# Designing a minibinder against a Cyclobacterium receiver domain

A surface that mixes carboxylates with exposed hydrophobic side chains poses an awkward problem: a binder has to cover the nonpolar parts without stripping water from charges it cannot pair. The target here, a response regulator receiver domain protein from Cyclobacterium, presented such a surface to a 92-residue minibinder. All structures and effects on binding were computed rather than measured.

Target sequence: MDKLNILLVEDNEGDVFLISEALEDLNLPLQISFAKDGREAVEFLNSCKKHGVNPTPDLVLLDINLPFKNGQEVLKFIKNSDELRRLPVIMLTTSSNQKDINESYTNHANSYIVKPFGAGGYQEILRKVQLFWLSLVELPSKI

Starting binder: MRPVRAVFEGRRLVVTVQVEGDVDIEEARVMRNMYGEIYLILQIPIPAPDPDEERYRRVSWEIFGDGSVVLVKERETSPYYSQFPKVPIEID

Predicted complex (target, then binder):
């Protein structure tokens, strides 16, 4: 795998910045695509089904609190699609309530991470995400 | 580039940054994350090995309520990161 593709679905500019900085700190050949809301996320993912429009992500980082189509709706869209359901989806969100956690796993999220405080927290969490998802485990083939 | 201080002057946040030499700041942004933490980001264009590419030095600080300023990161951005869309974006 020459370049890893990550889709970041996040509407908060500050969190996009912190996550992006932490991903860059990994020193991996990464390509980050992002969507600022659930509508853009669905549009991006549908374009991946078309030949040569956008590269299919290897991993999706998904916030729940999104305008228009929220993160739970985006998760359902991915996991109810025969073409997309195999994509690893990691919820990365400020919500720590059990209802959101349970709903995410019921809808087949691959993991659920509560956003840390500060840039150092993101650096630590994204290093762990890299170690597990991009180094330790095998990823599904792209669509 | 070195952080110096941040001061609220009425409704404005004034940040003083100590720089060396002539610096052309292409972009300055103040961002607030979901927890309300405040970050200042500056981007300074730098020469790229490939004249068709853009590169810059990015320096970022966290700004605290007492006006203290703490360096988060200083790095040269790669072509991959420099092509990362800014928020808000209309189409990803």

Each mutant was compared with the parent sequence, meaning the best design up to that point. Residues belong to the binder unless marked as the target's.

## The 34–35 loop and the flanking contacts

For Y35→L/R58→K, the predicted binding verdict was strongly unfavorable. In the parent sequence, the loop residue Y35 lay against target T94, K115, P116 and F117 and hydrogen-bonded to the backbone of target K115. R58, on strand 5, formed salt bridges with target E21 and E24. Leucine lacks tyrosine's ring and hydroxyl, and lysine offers fewer hydrogen bonds than arginine. Either could have mattered, but the mutant could not be placed reliably on the target.

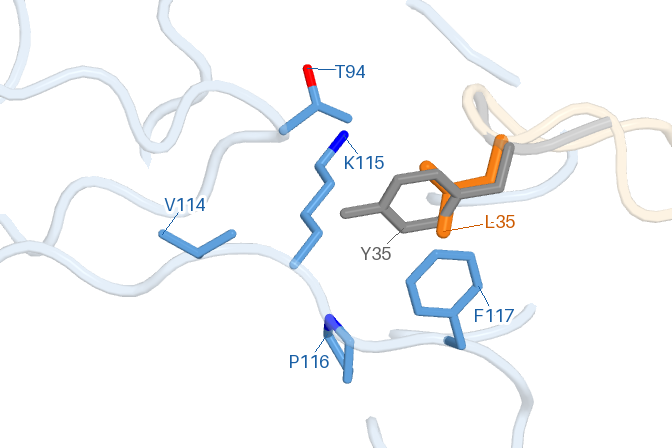
Y35→L beside target T94 and V114–F117, with the old side chain in gray, the new one in orange and target residues in blue. Throughout, dashed lines are the polar contacts of just the one model drawn; the text counts only contacts that most of the models share.

Owing to Y35→L/P49→D, the complex was predicted to weaken sharply, again with no dependable binding geometry. P49 sat in a loop without lasting target contact. The shared loss of Y35 is the simplest explanation for both results, although Y35→L was never tested alone.

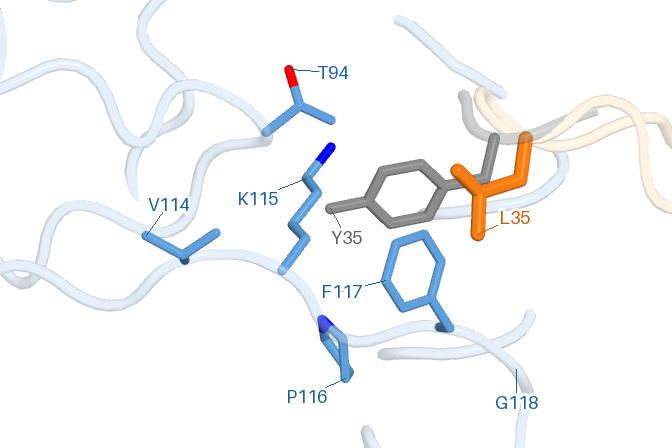
Y35→L with target T94 and V114–G118.

F84→Y made no appreciable difference to predicted complex formation and was not kept. This loop phenylalanine touched target V16 and I32, while tyrosine touched target I32 and F34. Either ring seemed able to find nonpolar surface here.

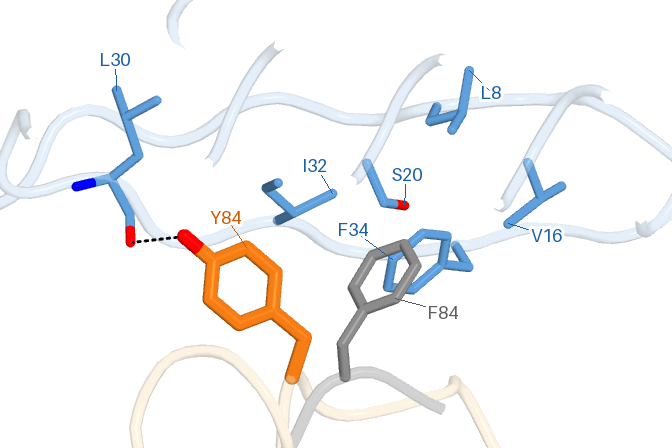
F84→Y near target V16, S20, I32 and F34.

For M34→E, the computed verdict was favorable, and the mutant became the parent sequence. Methionine had rested against target N12, D15 and T94. Glutamate kept the backbone hydrogen bond to target D15, added hydrogen bonds to target N65 and T94, and formed a salt bridge with target K115. These polar partners apparently outweighed the cost of bringing a negative charge close to target E10, D15 and D63.

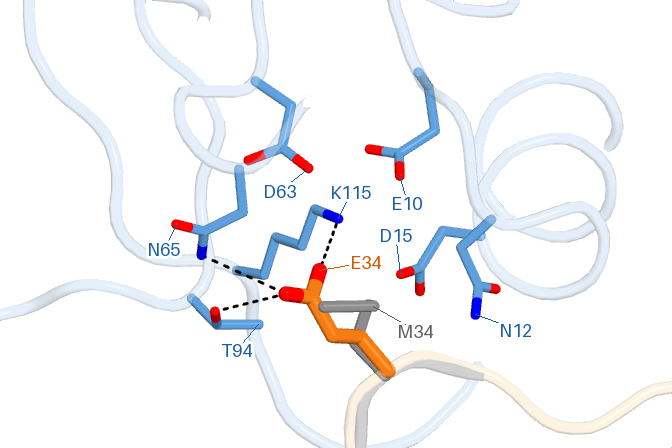
M34→E among target E10, D15, D63, N65, T94 and K115.

## The strands facing the target helix and their adjoining loops

Owing to R75→Y, the modelled complex weakened greatly. From strand 6, arginine had formed salt bridges with target E21 and D25, bonded to the backbone of target E21 and leaned on target E24. Tyrosine touched and hydrogen-bonded only to target E21, and R58 lost its salt bridge to that residue. New contacts between S78 and target E24 did not compensate, suggesting that this acidic stretch needs a positive partner.

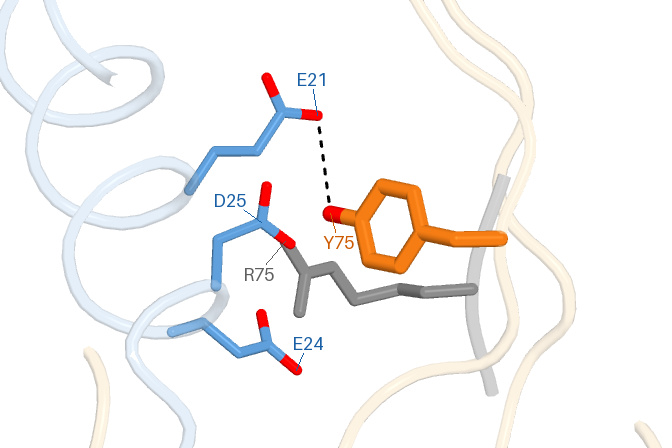
R75→Y opposite target E21, E24 and D25.

R29→A had little consequence for predicted complex formation, so the parent sequence stayed. Shortening this strand 3 residue removed a salt bridge with target E13, while Y81 picked up contact with target E24. The bridge was probably worth little, as is common for ion pairs that compete with water.

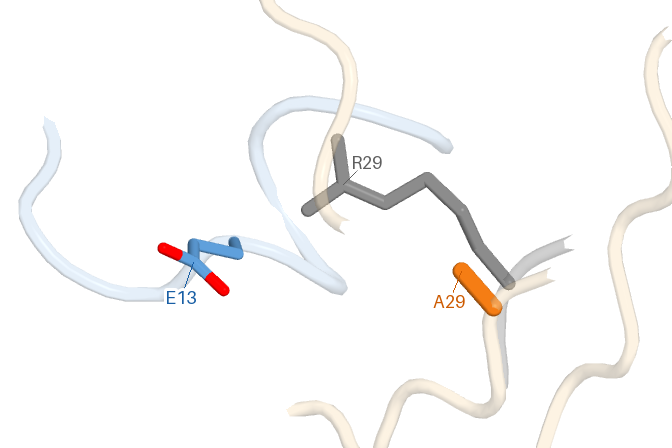
R29→A and target E13.

For N33→Y/E37→R/R58→L, the verdict on predicted binding was strongly unfavorable, and no reliable complex emerged. N33, on strand 3, had sat against target G14 and L18. E37, on strand 4, had touched target F117 and bonded to the backbone of target G118. The mutations added bulk, reversed a charge and removed the basic group of R58 all at once, so the loss cannot be assigned to any one of them.

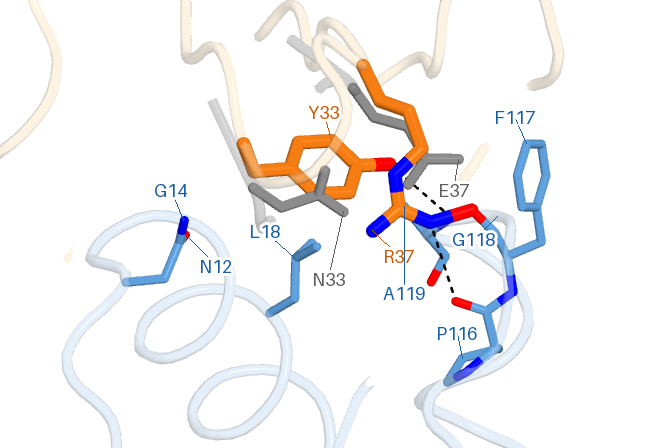
N33→Y/E37→R near target N12, G14, L18 and P116–A119.

With N33→Q alone, the complex was expected to weaken severely. Glutamine keeps the amide and adds just one methylene, yet the binder no longer had a trustworthy placement. A plausible inference is that the close approach to target G14 leaves no room for a longer side chain.

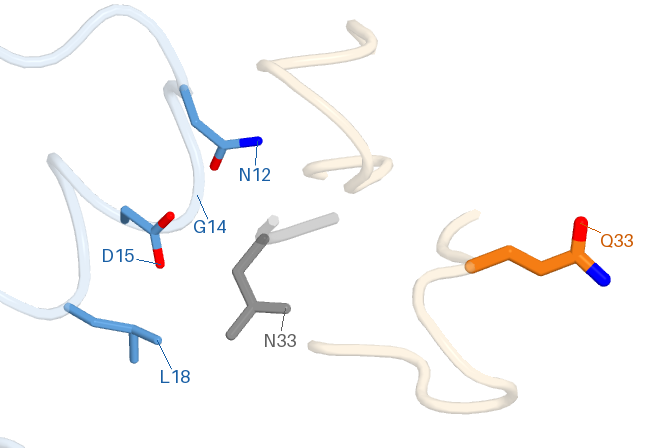
N33→Q, laid onto the earlier design's pose, with target N12, G14, D15 and L18.

E27→K/E34→S brought a predicted gain in complex formation, and both mutations were carried forward. S34 kept the backbone bond to target D15 and also hydrogen-bonded to target D15 and K115. It gave up glutamate's salt bridge and its bonds to target N65 and T94, but no longer held a negative charge among the target's carboxylates. Relief of that repulsion is a likely explanation. Loop position 27 made no persistent contact with either side chain, though its charge reversal could have helped from a distance.

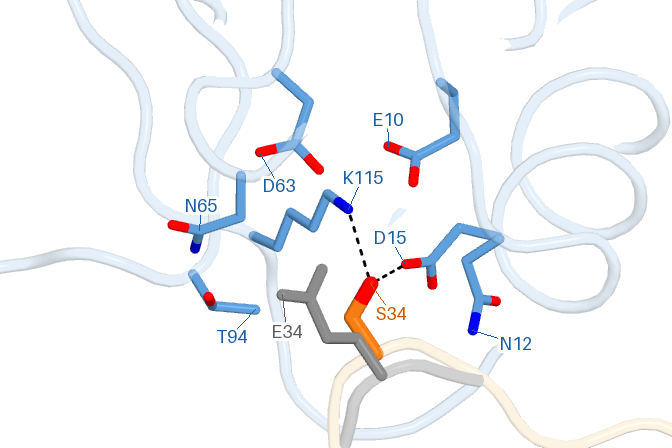
E34→S among target E10, D15, D63, N65, T94 and K115.

## The 83–85 loop and the start of the target helix

For P85→K, the computed binding verdict was unfavorable. Proline had no regular partner on the target, and lysine only grazed target Q31–F34. The binder shifted, gaining some contacts but separating R58 from target F17 and Q83 from target F34. Proline may have helped shape the loop in this parent sequence.

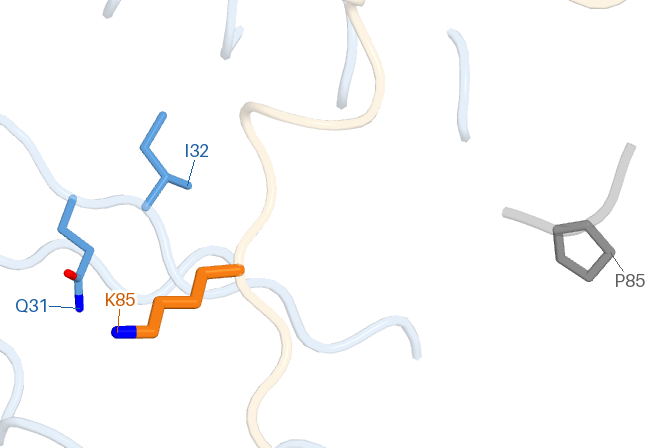
P85→K near target Q31 and I32, with the old binder laid onto the new pose.

Owing to F84→L, the modelled complex weakened. In this parent sequence, F84 lay across target D11, N12, E13, V16 and F34, whereas leucine merely brushed target E13. Hydrophobicity alone seemed a poor substitute for the ring's broad face.

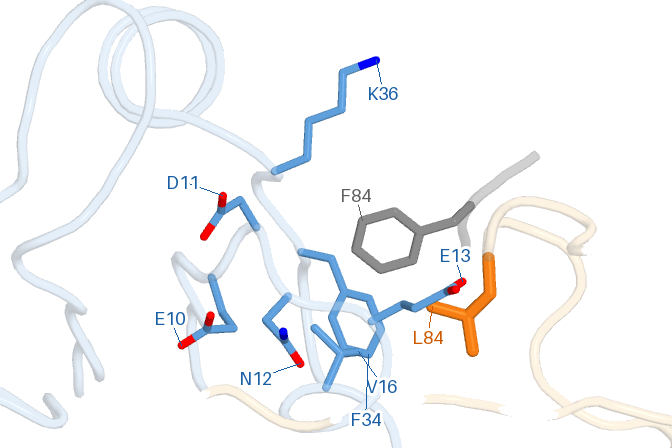
F84→L with target E10–E13, V16, F34 and K36.

The consequence of M31→K for complex formation was a predicted loss. On strand 3, methionine had covered target E13, G14 and F17. Lysine gained a salt bridge with target E13 but let go of target F17, and the binder moved. Nonpolar contact with that ring appeared to be worth more than the ion pair.

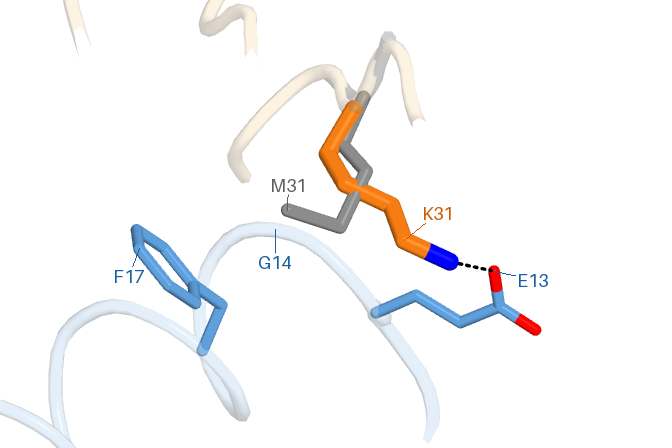
M31→K beside target E13, G14 and F17.

For F84→V, the predicted verdict was unfavorable. Of the ring's partners, valine retained only target F34. Taken with the tyrosine and leucine mutants, this pointed to a preference for a large aromatic side chain.

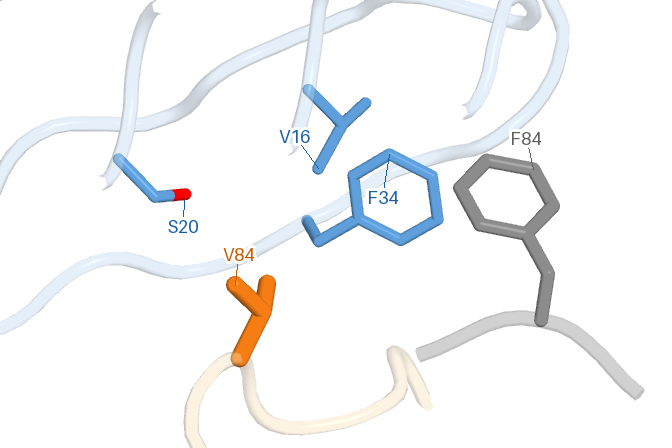
F84→V near target V16, S20 and F34, with the old binder laid onto the new pose.

With Q83→L, the complex was predicted to hold about as before, and the mutation was not kept. Both side chains rested on target F34, and F84 added a contact with target K36. Making this loop position more hydrophobic offered no evident advantage.

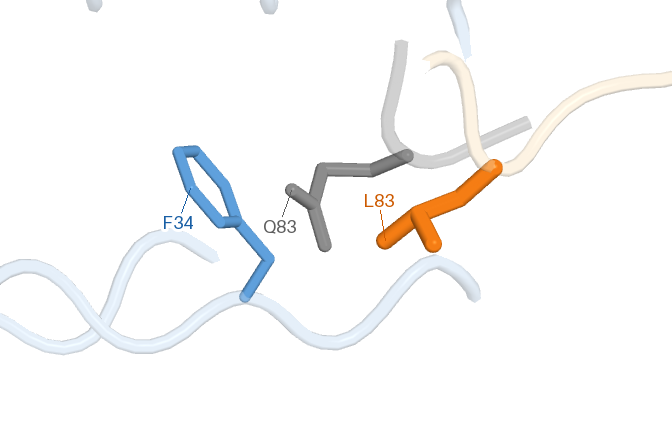
Q83→L and target F34.

## Strands 1 and 3 and the interface rim

P3→T produced a large predicted gain in complex formation and entered the parent sequence. Neither residue made sustained contact with the target, and elsewhere V72 lost contact with target A119, so the contacts do not explain the result. Threonine generally suits a β-strand better than proline, which may have benefited strand 1.

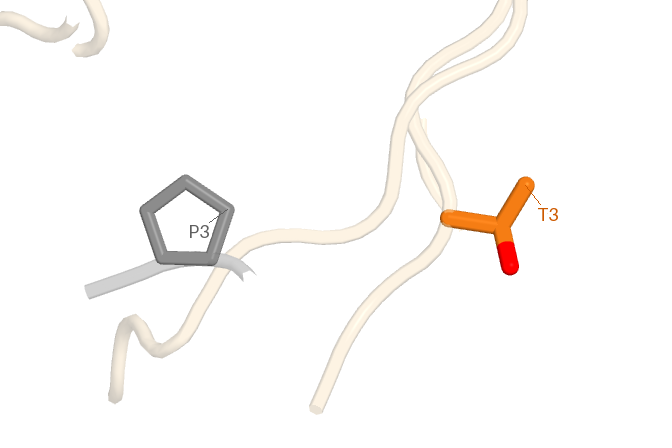
P3→T, with the old binder laid onto the new pose and no target residue close enough to draw.

For M31→V/N33→S/P85→K, the computed binding verdict was favorable, and all three were kept. V31 preserved methionine's contacts with target E13, G14 and F17, and the small S33 stayed against target G14. K85 made a backbone hydrogen bond to target E13. Y39 and Y81 gained contact with target F17 as R58 lost it, while the links from R29 to target E13 and from S34 to target K115 disappeared. No single mutation can take the credit. P85→K had been unfavorable alone in an earlier parent sequence, so either its effect depended on context or the other mutations outweighed it.

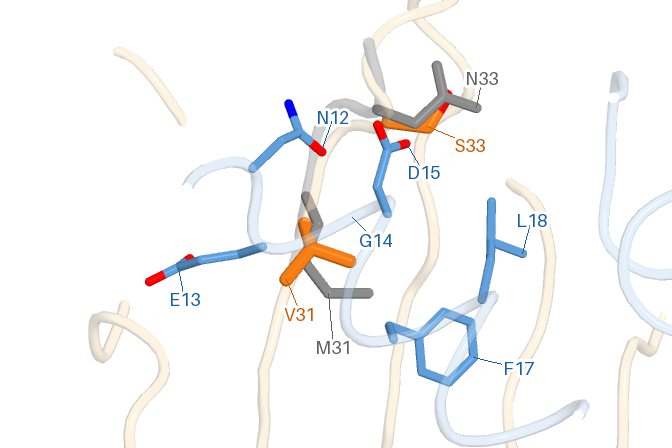
M31→V/N33→S beside target N12–D15, F17 and L18.

## The interface as a whole

This last mutant was the best overall, with a confidently modelled interface and far better predicted binding than the start. It differed from the starting binder by P3→T/E27→K/M31→V/N33→S/M34→S/P85→K.

Final binder: MRTVRAVFEGRRLVVTVQVEGDVDIEKARVVRSSYGEIYLILQIPIPAPDPDEERYRRVSWEIFGDGSVVLVKERETSPYYSQFKKVPIEID

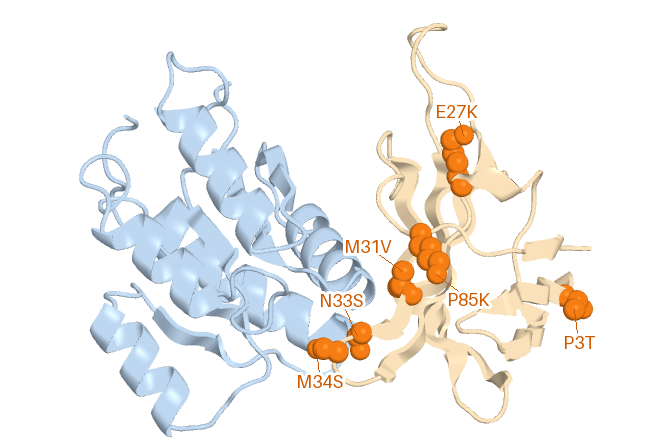
The final complex, with the target in pale blue, the binder in pale orange and side chains that differ from the start as orange spheres.

The predictions favored nonpolar cover for target F17, supplied by V31 together with Y39, I41, Y81 and F84. Beside that patch, they favored positive side chains facing target E21, E24 and D25. The evidence was clearest for R75, with R58 and K73 also forming salt bridges.

Position 33 did best with a short side chain against target G14, and position 34 with a polar one near target D15, a neutral serine in the best design. Position 84 preferred an aromatic ring. Y35 appeared worth keeping against target K115–F117, although it was only changed alongside other mutations. Away from the interface, threonine was strongly preferred to proline at position 3.

The predictions argued against extra length at 33, lysine at 31, smaller aliphatic residues at 84 and removing the positive charge at 75.